Designing a nanobody against a threonyl-tRNA synthetase editing domain

A tryptophan, with its broad aromatic ring, stood out on one strand of the target, a threonyl-tRNA synthetase editing domain-containing protein. All structures and outcomes described here came from computation, not from experiment.

The target sequence was: MKLLMFDTNEFWYKPFQKTLETAQTAVDEAAFADSLVIFVNVEEEDELQKDKSIRKAAENILWLAKKTGRTKVVLHSFAHLSESKSGIGFAEAALQGIRDRLAAKGLTVAITPFGYFLEFKIHVKGESLAKVWKSV

The starting nanobody was: QVQLQESGGGLVQPGGSLRLSCAASGSVSYIFLMGWYRQDPGKGRELVALIRSFGSIEYAGSVKGRFTISRDNAKNTVYLEMSSLKPEDTAVYYCNAKGVSKTGEELEFWGQGTQVTVSS

In silico complex, binder last:
């Protein structure tokens, strides 16, 4: 699992186009201030590692949240961080598992809508810890 | 809290023009979206125009080319320039804003509405 982690002043997204028939129908644009935004590439090998990869991902995100003082996290499935990607169903479940672990630690966590192409805008901070890459 | 104050509605003849204004006042960390909806008697509210803090704009098809939305970020004010007005533009026009509180909570606000009547 690959994580590209951003400490942001703001993040905005809008659903552009539905790509899955099973996607939720009541999806609207949203914005987030002062949040970590995590681009998550769930990889083929993560289907074998399951809870181990999910737990390690949550631990890395929690570490960055503590270092930056952020209490809000946005998870975004983004299958372009490596040459490997899992099936869509597993990727969705993995992000939900990460969310549940982080929420149990007192963080507020959102996940961007699955089954849509999204338009987005992101304002990443200038600090070195505002852009963190992790492989788990 | 944010309060929305609309102004500029009234009675106008077909082909006429009006300018609606909506000023946001109060405390909110960030207003990312402002716009106008309208409501015909016996119908639900429908989108007229939206503008985002970064300048992206959307119009309803029925008003494209006749209506122009703009925003003054310094005043937290949105404007709707309406031209070539038709009887079918008669409605109550509502200002809408979406923002984020200092604690990160998503908030939505509505104005009280301003009447626009297009009649001979």
């Amino acid at each position: 699992m690959k994580l590209l982690m951003f400490d942001t002043n703001e993040f905005w997204y809008k659903p552009f186009q539905k790509t899955l028939e099973t996607a939720q129908t009541a999806v609207d644009e949203a914005a987030f201030a002062d949040s970590l935004v995590i681009f998550v590439n769930v990889e083929e090998e993560d289907e074998l590692q399951k809870d181990k990869s999910i737990r390690k991902a949550a631990e890395n995100i929690l570490w960055l949240a503590k270092k930056t003082g952020r209490t809000k996290v946005v998870l975004h499935s983004f299958a372009h961080l490596s040459e490997s990607k899992s099936g869509i169903g597993f990727a969705e479940a993995a992000l939900q598992g990460i969310r549940d672990r982080l929420a149990a630690k007192g963080l507020t966590v959102a996940i961007t809508p699955f089954g849509y192409f999204l338009e987005f805008k992101i304002h990443v901070k200038g600090e070195s810890l505002a852009k963190v890459w992790k492989s788990v | 809290q944010v309060q929305l104050q609309e102004s500029g509605g009234g009675l106008v003849q077909p082909g006429g023009s009006l300018r609606l204004s909506c000023a946001a006042s109060g405390s909110v960390s960030y207003i990312f979206l402002m716009g106008w909806y309208r409501q015909d008697p016996g119908k639900g509210r429908e989108l007229v125009a939206l503008i985002r803090s970064f300048g992206s704009i959307e119009y309803a098809g029925s008003v494209k080319g006749r209506f122009t939305i703009s925003r003054d970020n310094a005043k937290n004010t949105v404007y709707l320039e309406m031209s070539s007005l038709k009887p079918e533009d008669t409605a109550v026009y509502y200002c809408n804003a979406k923002g984020v509180s200092k604690t990160g909570e998503e908030l939505e606000f509505w104005g009280q509405g301003t009447q626009v009547t297009v009649s001979s």

Residues were numbered sequentially along each chain, not by an antibody scheme. Each candidate carried a mutation in one of the binding loops (CDR1, CDR2 or CDR3) and was compared with the current lead, the best design up to that point. The first lead was the starting nanobody, which could not be placed reliably on the target.

The first candidate changed the binder's tyrosine 30 to asparagine in CDR1, and the predicted verdict was neutral. A small amide replaced a large ring, but neither version settled into a dependable position, so there were no contacts to compare. The starting design remained the lead.

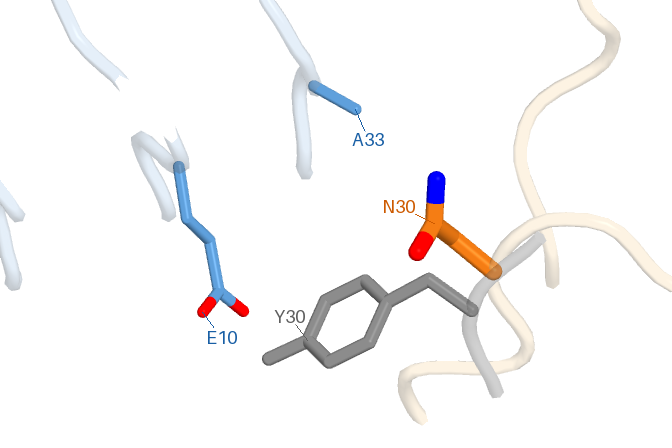
Tyrosine 30 to asparagine is shown with the old side chain in gray, the new one in orange, and target Glu10 and Ala33 in blue. Here and below, any dashes link polar atoms that lie close in one sampled model; a bond that most other predictions lack is treated as absent in the text.

All told, the variant taking arginine 52 to histidine in CDR2 was predicted to bind more weakly, and it was dropped. Histidine is shorter than arginine and mostly uncharged, so reach or charge may have mattered, although the binder's placement was too uncertain to tell.

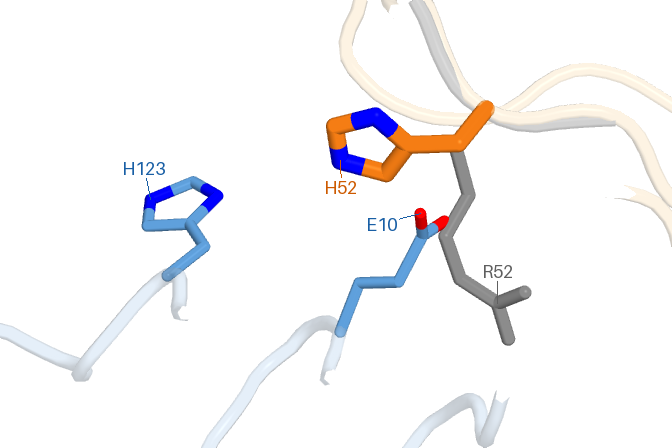
Arginine 52 to histidine is shown with target Glu10 and His123, the old binder overlaid on the new pose.

Computed against the current lead, arginine 52 to serine was negative for binding. Again no trustworthy arrangement emerged. Both replacements had removed a long, positively charged side chain, which suggested that something about it was useful, and Arg52 stayed.

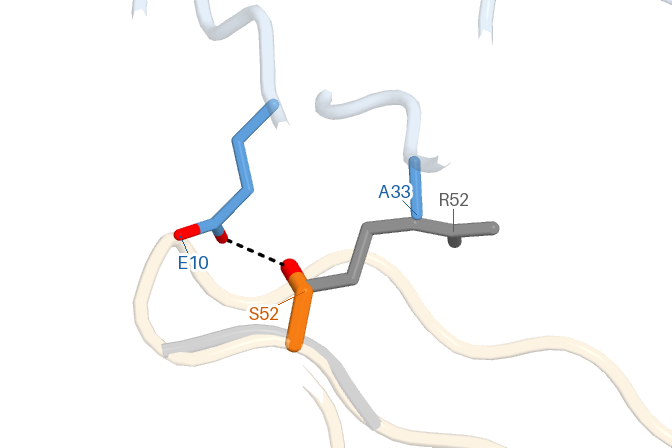
Arginine 52 to serine is shown with target Glu10 and Ala33, the old binder overlaid on the new pose.

Valine 100 to tyrosine, in CDR3, was assessed next, and the verdict was a predicted loss. A compact, branched side chain gave way to a much longer aromatic one. With neither version reliably docked, contacts could not explain the result. Valine was retained.

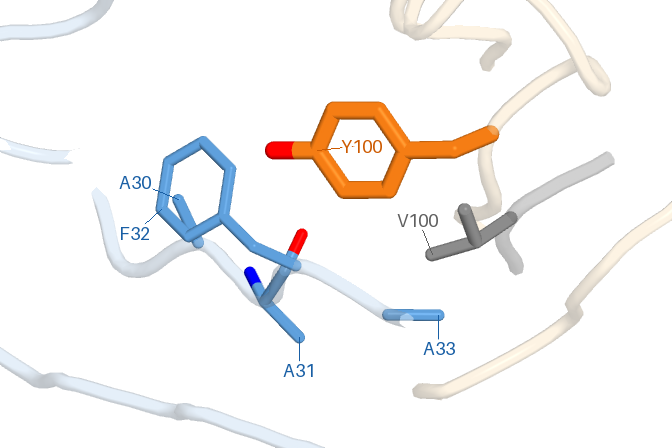
Valine 100 to tyrosine is shown with target Ala30, Ala31, Phe32 and Ala33.

Overall, the candidate changing tyrosine 30 to lysine was expected to bind about as well as the current lead, and it was not adopted. A flexible, positive side chain in CDR1 left the binder's position as unresolved as tyrosine and asparagine had.

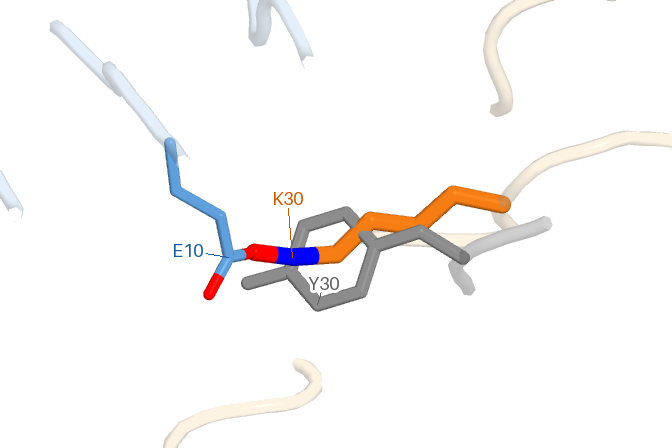
Tyrosine 30 to lysine is shown with target Glu10.

Set against the current lead, tyrosine 30 to histidine was computed to improve binding. The binder now took up a well-defined position, with His30 forming a hydrogen bond to target Glu10 and resting against target Ala31 and Ala33. Histidine combines a small, flat ring with a hydrogen-bond donor in the ring itself, which plausibly suited a carboxylate lying beside small nonpolar residues. This candidate became the current lead.

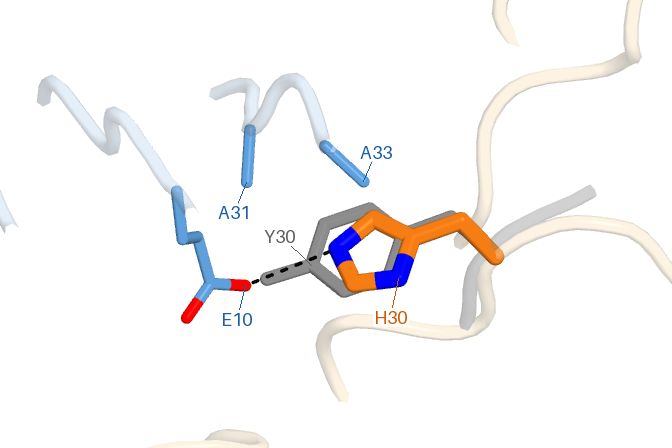
Tyrosine 30 to histidine is shown with target Glu10, Ala31 and Ala33, the old binder overlaid on the new pose.

For histidine 30 to phenylalanine, the predicted verdict was a loss. The new ring touched target Glu10 but could not hydrogen-bond to it, and it no longer lay against the alanines. The binder's Ser53 also lost its own hydrogen bond to Glu10. An aromatic ring alone was apparently not enough, so His30 stayed.

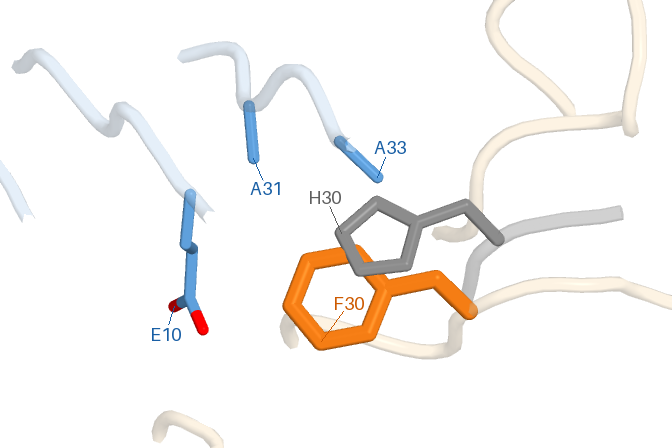
Histidine 30 to phenylalanine is shown with target Glu10, Ala31 and Ala33.

In sum, changing the binder's phenylalanine 32 to valine in CDR1 was predicted to make binding far weaker. The phenylalanine had lain across target Glu29, Ala30 and Ala31, whereas the valine variant could not be positioned with confidence. Alanines leave a shallow surface that a broad ring can cover, and valine was probably too short to do so. The mutation was discarded.

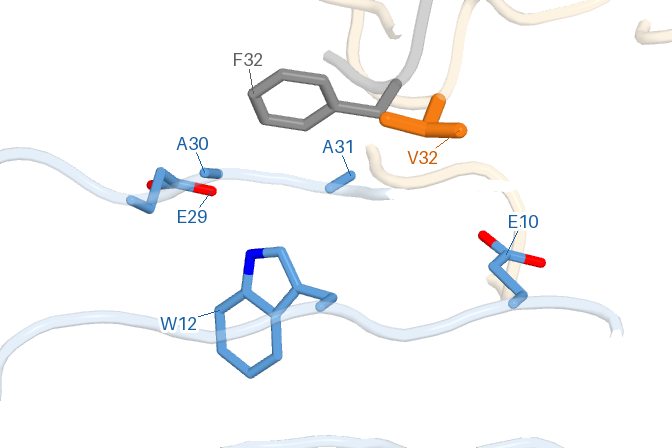
Binder phenylalanine 32 to valine is shown with target Glu10, Trp12, Glu29, Ala30 and Ala31.

Compared with the current lead, phenylalanine 54 to tryptophan in CDR2 was negative for modelled binding. Phe54 had pressed against target Trp12 and Lys121, which offer an aromatic ring and a long hydrocarbon stem. With tryptophan the docking became uncertain, perhaps because the larger ring did not fit the same space. Phe54 was kept.

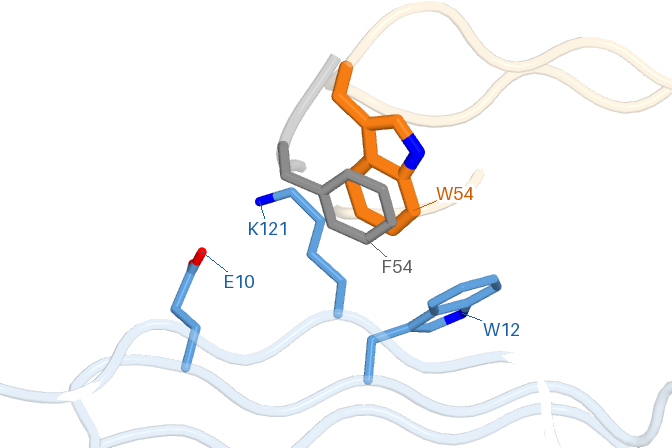
Phenylalanine 54 to tryptophan is shown with target Glu10, Trp12 and Lys121.

Glycine 104 to leucine, in CDR3, was assessed next, and the verdict was a large predicted gain. Glycine, which has no side chain, had made no lasting contact with the target. Leucine reached a patch formed by target Phe32, Lys72, Thr108, Val109 and Ala110. Shielding the nonpolar parts of these strand residues from water was the likely benefit, and it came from a position with no contact to give up. The design carrying His30 and Leu104 became the current lead.

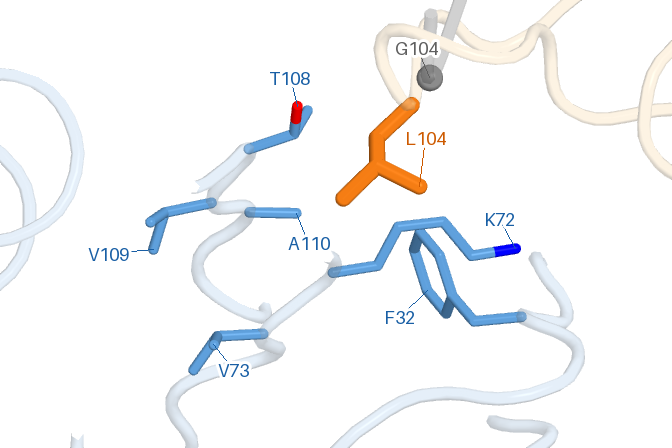
Glycine 104 to leucine is shown with target Phe32, Lys72, Val73, Thr108, Val109 and Ala110.

All told, the variant taking phenylalanine 54 to tyrosine was expected to bind more weakly. Its ring still met target Trp12 and Lys121, but elsewhere a salt bridge, a close pairing of opposite charges, disappeared between binder Glu58 and target Lys14. The added hydroxyl may have shifted CDR2 or been costly to bury, and the contacts did not settle which. The lead was unchanged.

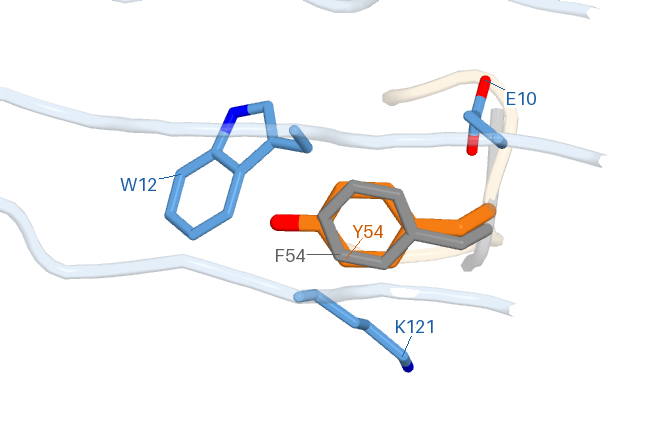
Phenylalanine 54 to tyrosine is shown with target Glu10, Trp12 and Lys121.

Computed against the current lead, phenylalanine 54 to lysine was strongly negative for binding. The ring that had met target Trp12 and Lys121 was gone, and the binder no longer had a reliable placement. A positive charge near Lys121 may have added repulsion. With tryptophan and tyrosine also disfavored, the position seemed to prefer a plain nonpolar ring of modest size, and Phe54 stayed.

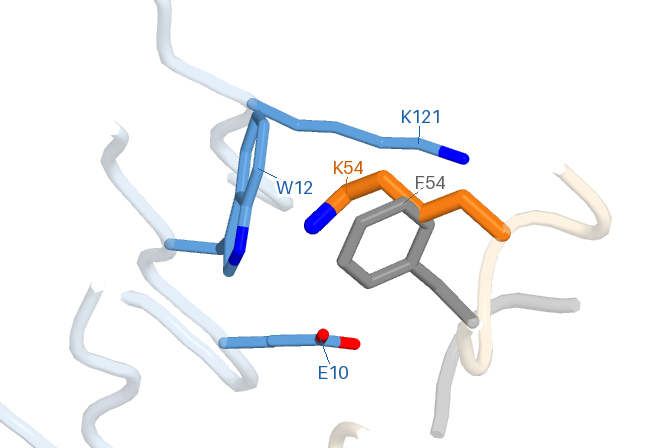
Phenylalanine 54 to lysine is shown with target Glu10, Trp12 and Lys121.

For leucine 104 to phenylalanine, the predicted verdict was neutral. The ring kept all of leucine's partners and also reached target Val73 and Val74. Elsewhere, binder Phe32 gained contact with target Trp12, while binder Glu106 lost contact with target Ala30. Touching more residues brought no clear advantage, possibly because leucine already covered the useful part of the patch. Leu104 was retained.

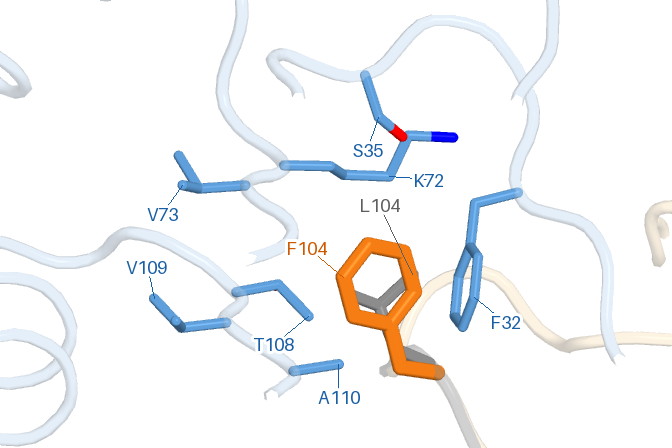
Leucine 104 to phenylalanine is shown with target Phe32, Ser35, Lys72, Val73, Thr108, Val109 and Ala110.

On balance, the candidate changing histidine 30 to asparagine was predicted to bind more weakly. His30 had engaged target Glu10, Ala31 and Ala33, but Asn30 held no consistent contact. Asparagine can donate hydrogen bonds, yet it probably lacked the reach and ring surface needed here. New contacts from binder Phe32 to target Trp12 and from binder Val100 to target Ala30 did not make up the difference, and His30 stayed.

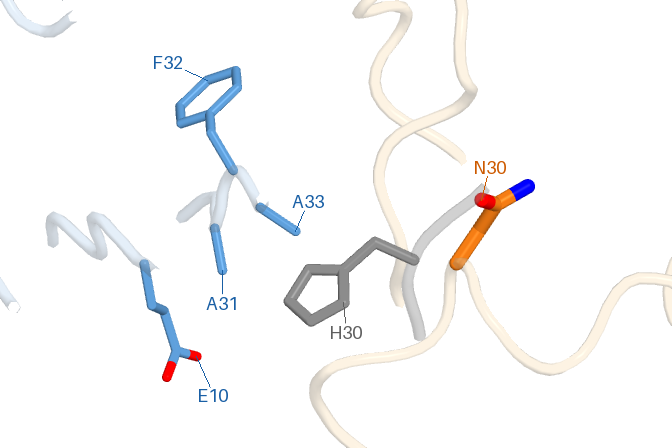
Histidine 30 to asparagine is shown with target Glu10, Ala31, Phe32 and Ala33.

Set against the current lead, serine 29 to aspartate in CDR1 was positive for computed binding. Serine had only grazed target Lys72, whereas aspartate lay against it and formed a salt bridge. That charge pairing probably accounted for the gain, which came even though binder Leu33 lost contact with target Glu29 and binder Glu58 lost its bridge to target Lys14. The Glu58 bridge therefore looked dispensable, a reason not to blame the earlier Tyr54 result on its loss alone. Asp29 joined His30 and Leu104 in the current lead.

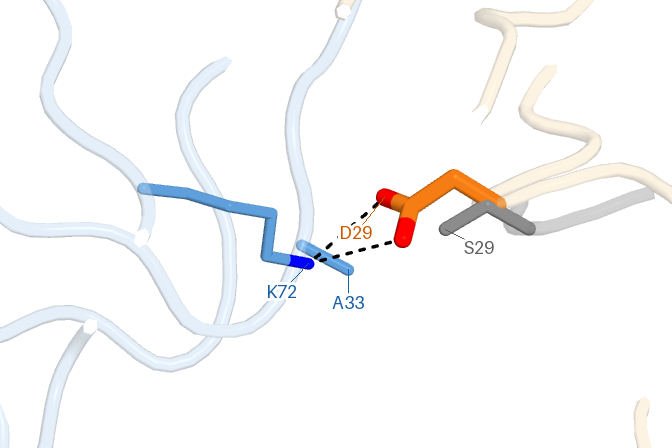
Serine 29 to aspartate is shown with target Ala33 and Lys72.

Histidine 30 to asparagine was assessed again, now beside Asp29, and the verdict was a large predicted loss. His30 had hydrogen-bonded to target Glu10 and lain against target Ala31, Phe32 and Ala33, while Asn30 made only a hydrogen bond to the backbone of Ala31. Binder Asp29 also lost its close packing against target Lys72. Binder Phe32, Leu33 and Glu58 gained contacts with target Trp12, Glu29 and Lys14, respectively, without rescuing the candidate. The steeper penalty this time suggested that histidine also helped to position its aspartate neighbor, and the mutation was rejected.

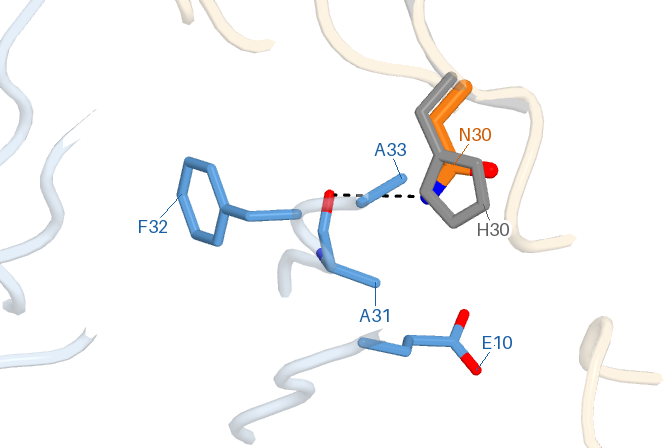
Histidine 30 to asparagine is shown with target Glu10, Ala31, Phe32 and Ala33.

The best design overall combined tyrosine 30 to histidine, glycine 104 to leucine and serine 29 to aspartate. It had a confidently modelled interface and was predicted to bind far better than the starting nanobody.

Its sequence was: QVQLQESGGGLVQPGGSLRLSCAASGSVDHIFLMGWYRQDPGKGRELVALIRSFGSIEYAGSVKGRFTISRDNAKNTVYLEMSSLKPEDTAVYYCNAKGVSKTLEELEFWGQGTQVTVSS

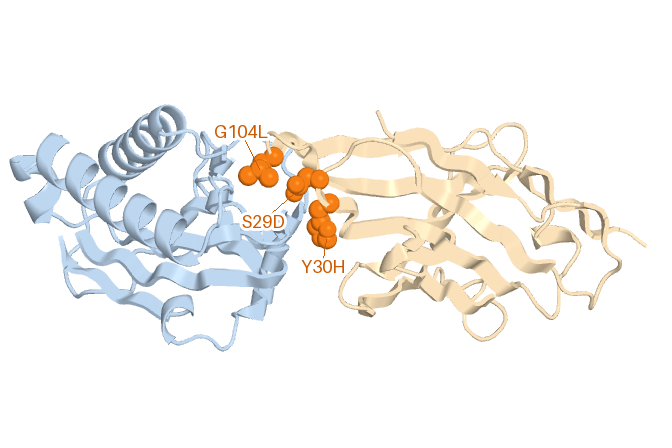
The whole final complex is shown with the target in pale blue, the binder in pale orange, and the side chains that differ from the start as orange spheres.

Taken together, the predictions favored a binder that covered the nonpolar surfaces of the target's strands and paired with the charges around them. In CDR1, they favored an acidic residue at position 29 for target Lys72, histidine at 30 for target Glu10 and the nearby alanines, and a broad ring at 32 over target Glu29 to Ala31. In CDR3, position 104 was best filled by a substantial hydrophobic side chain against the patch around target Phe32 and Val109, with leucine and phenylalanine serving about equally. In CDR2, the preference was for phenylalanine at 54, against target Trp12 and Lys121, and arginine at 52. In the final model Arg52 rested on target Trp12 and bridged to target Glu29, which may explain its value despite the nearby positive charge of target Lys14.

Other modelled support came from hydrogen bonds linking binder Ser53 to target Glu10 and binder Glu106 to target Tyr13, and from a salt bridge between binder Lys98 and target Asp28, although these positions were never varied. Binder Val100 sat against target Phe32.

The predictions argued against trading the binder's His30 for a side chain offering only a ring or only hydrogen bonds, shrinking its Phe32 to valine, or giving up the length and charge of Arg52. They also disfavored making Phe54 larger, more polar or charged and, at least in the starting design, enlarging Val100 to tyrosine.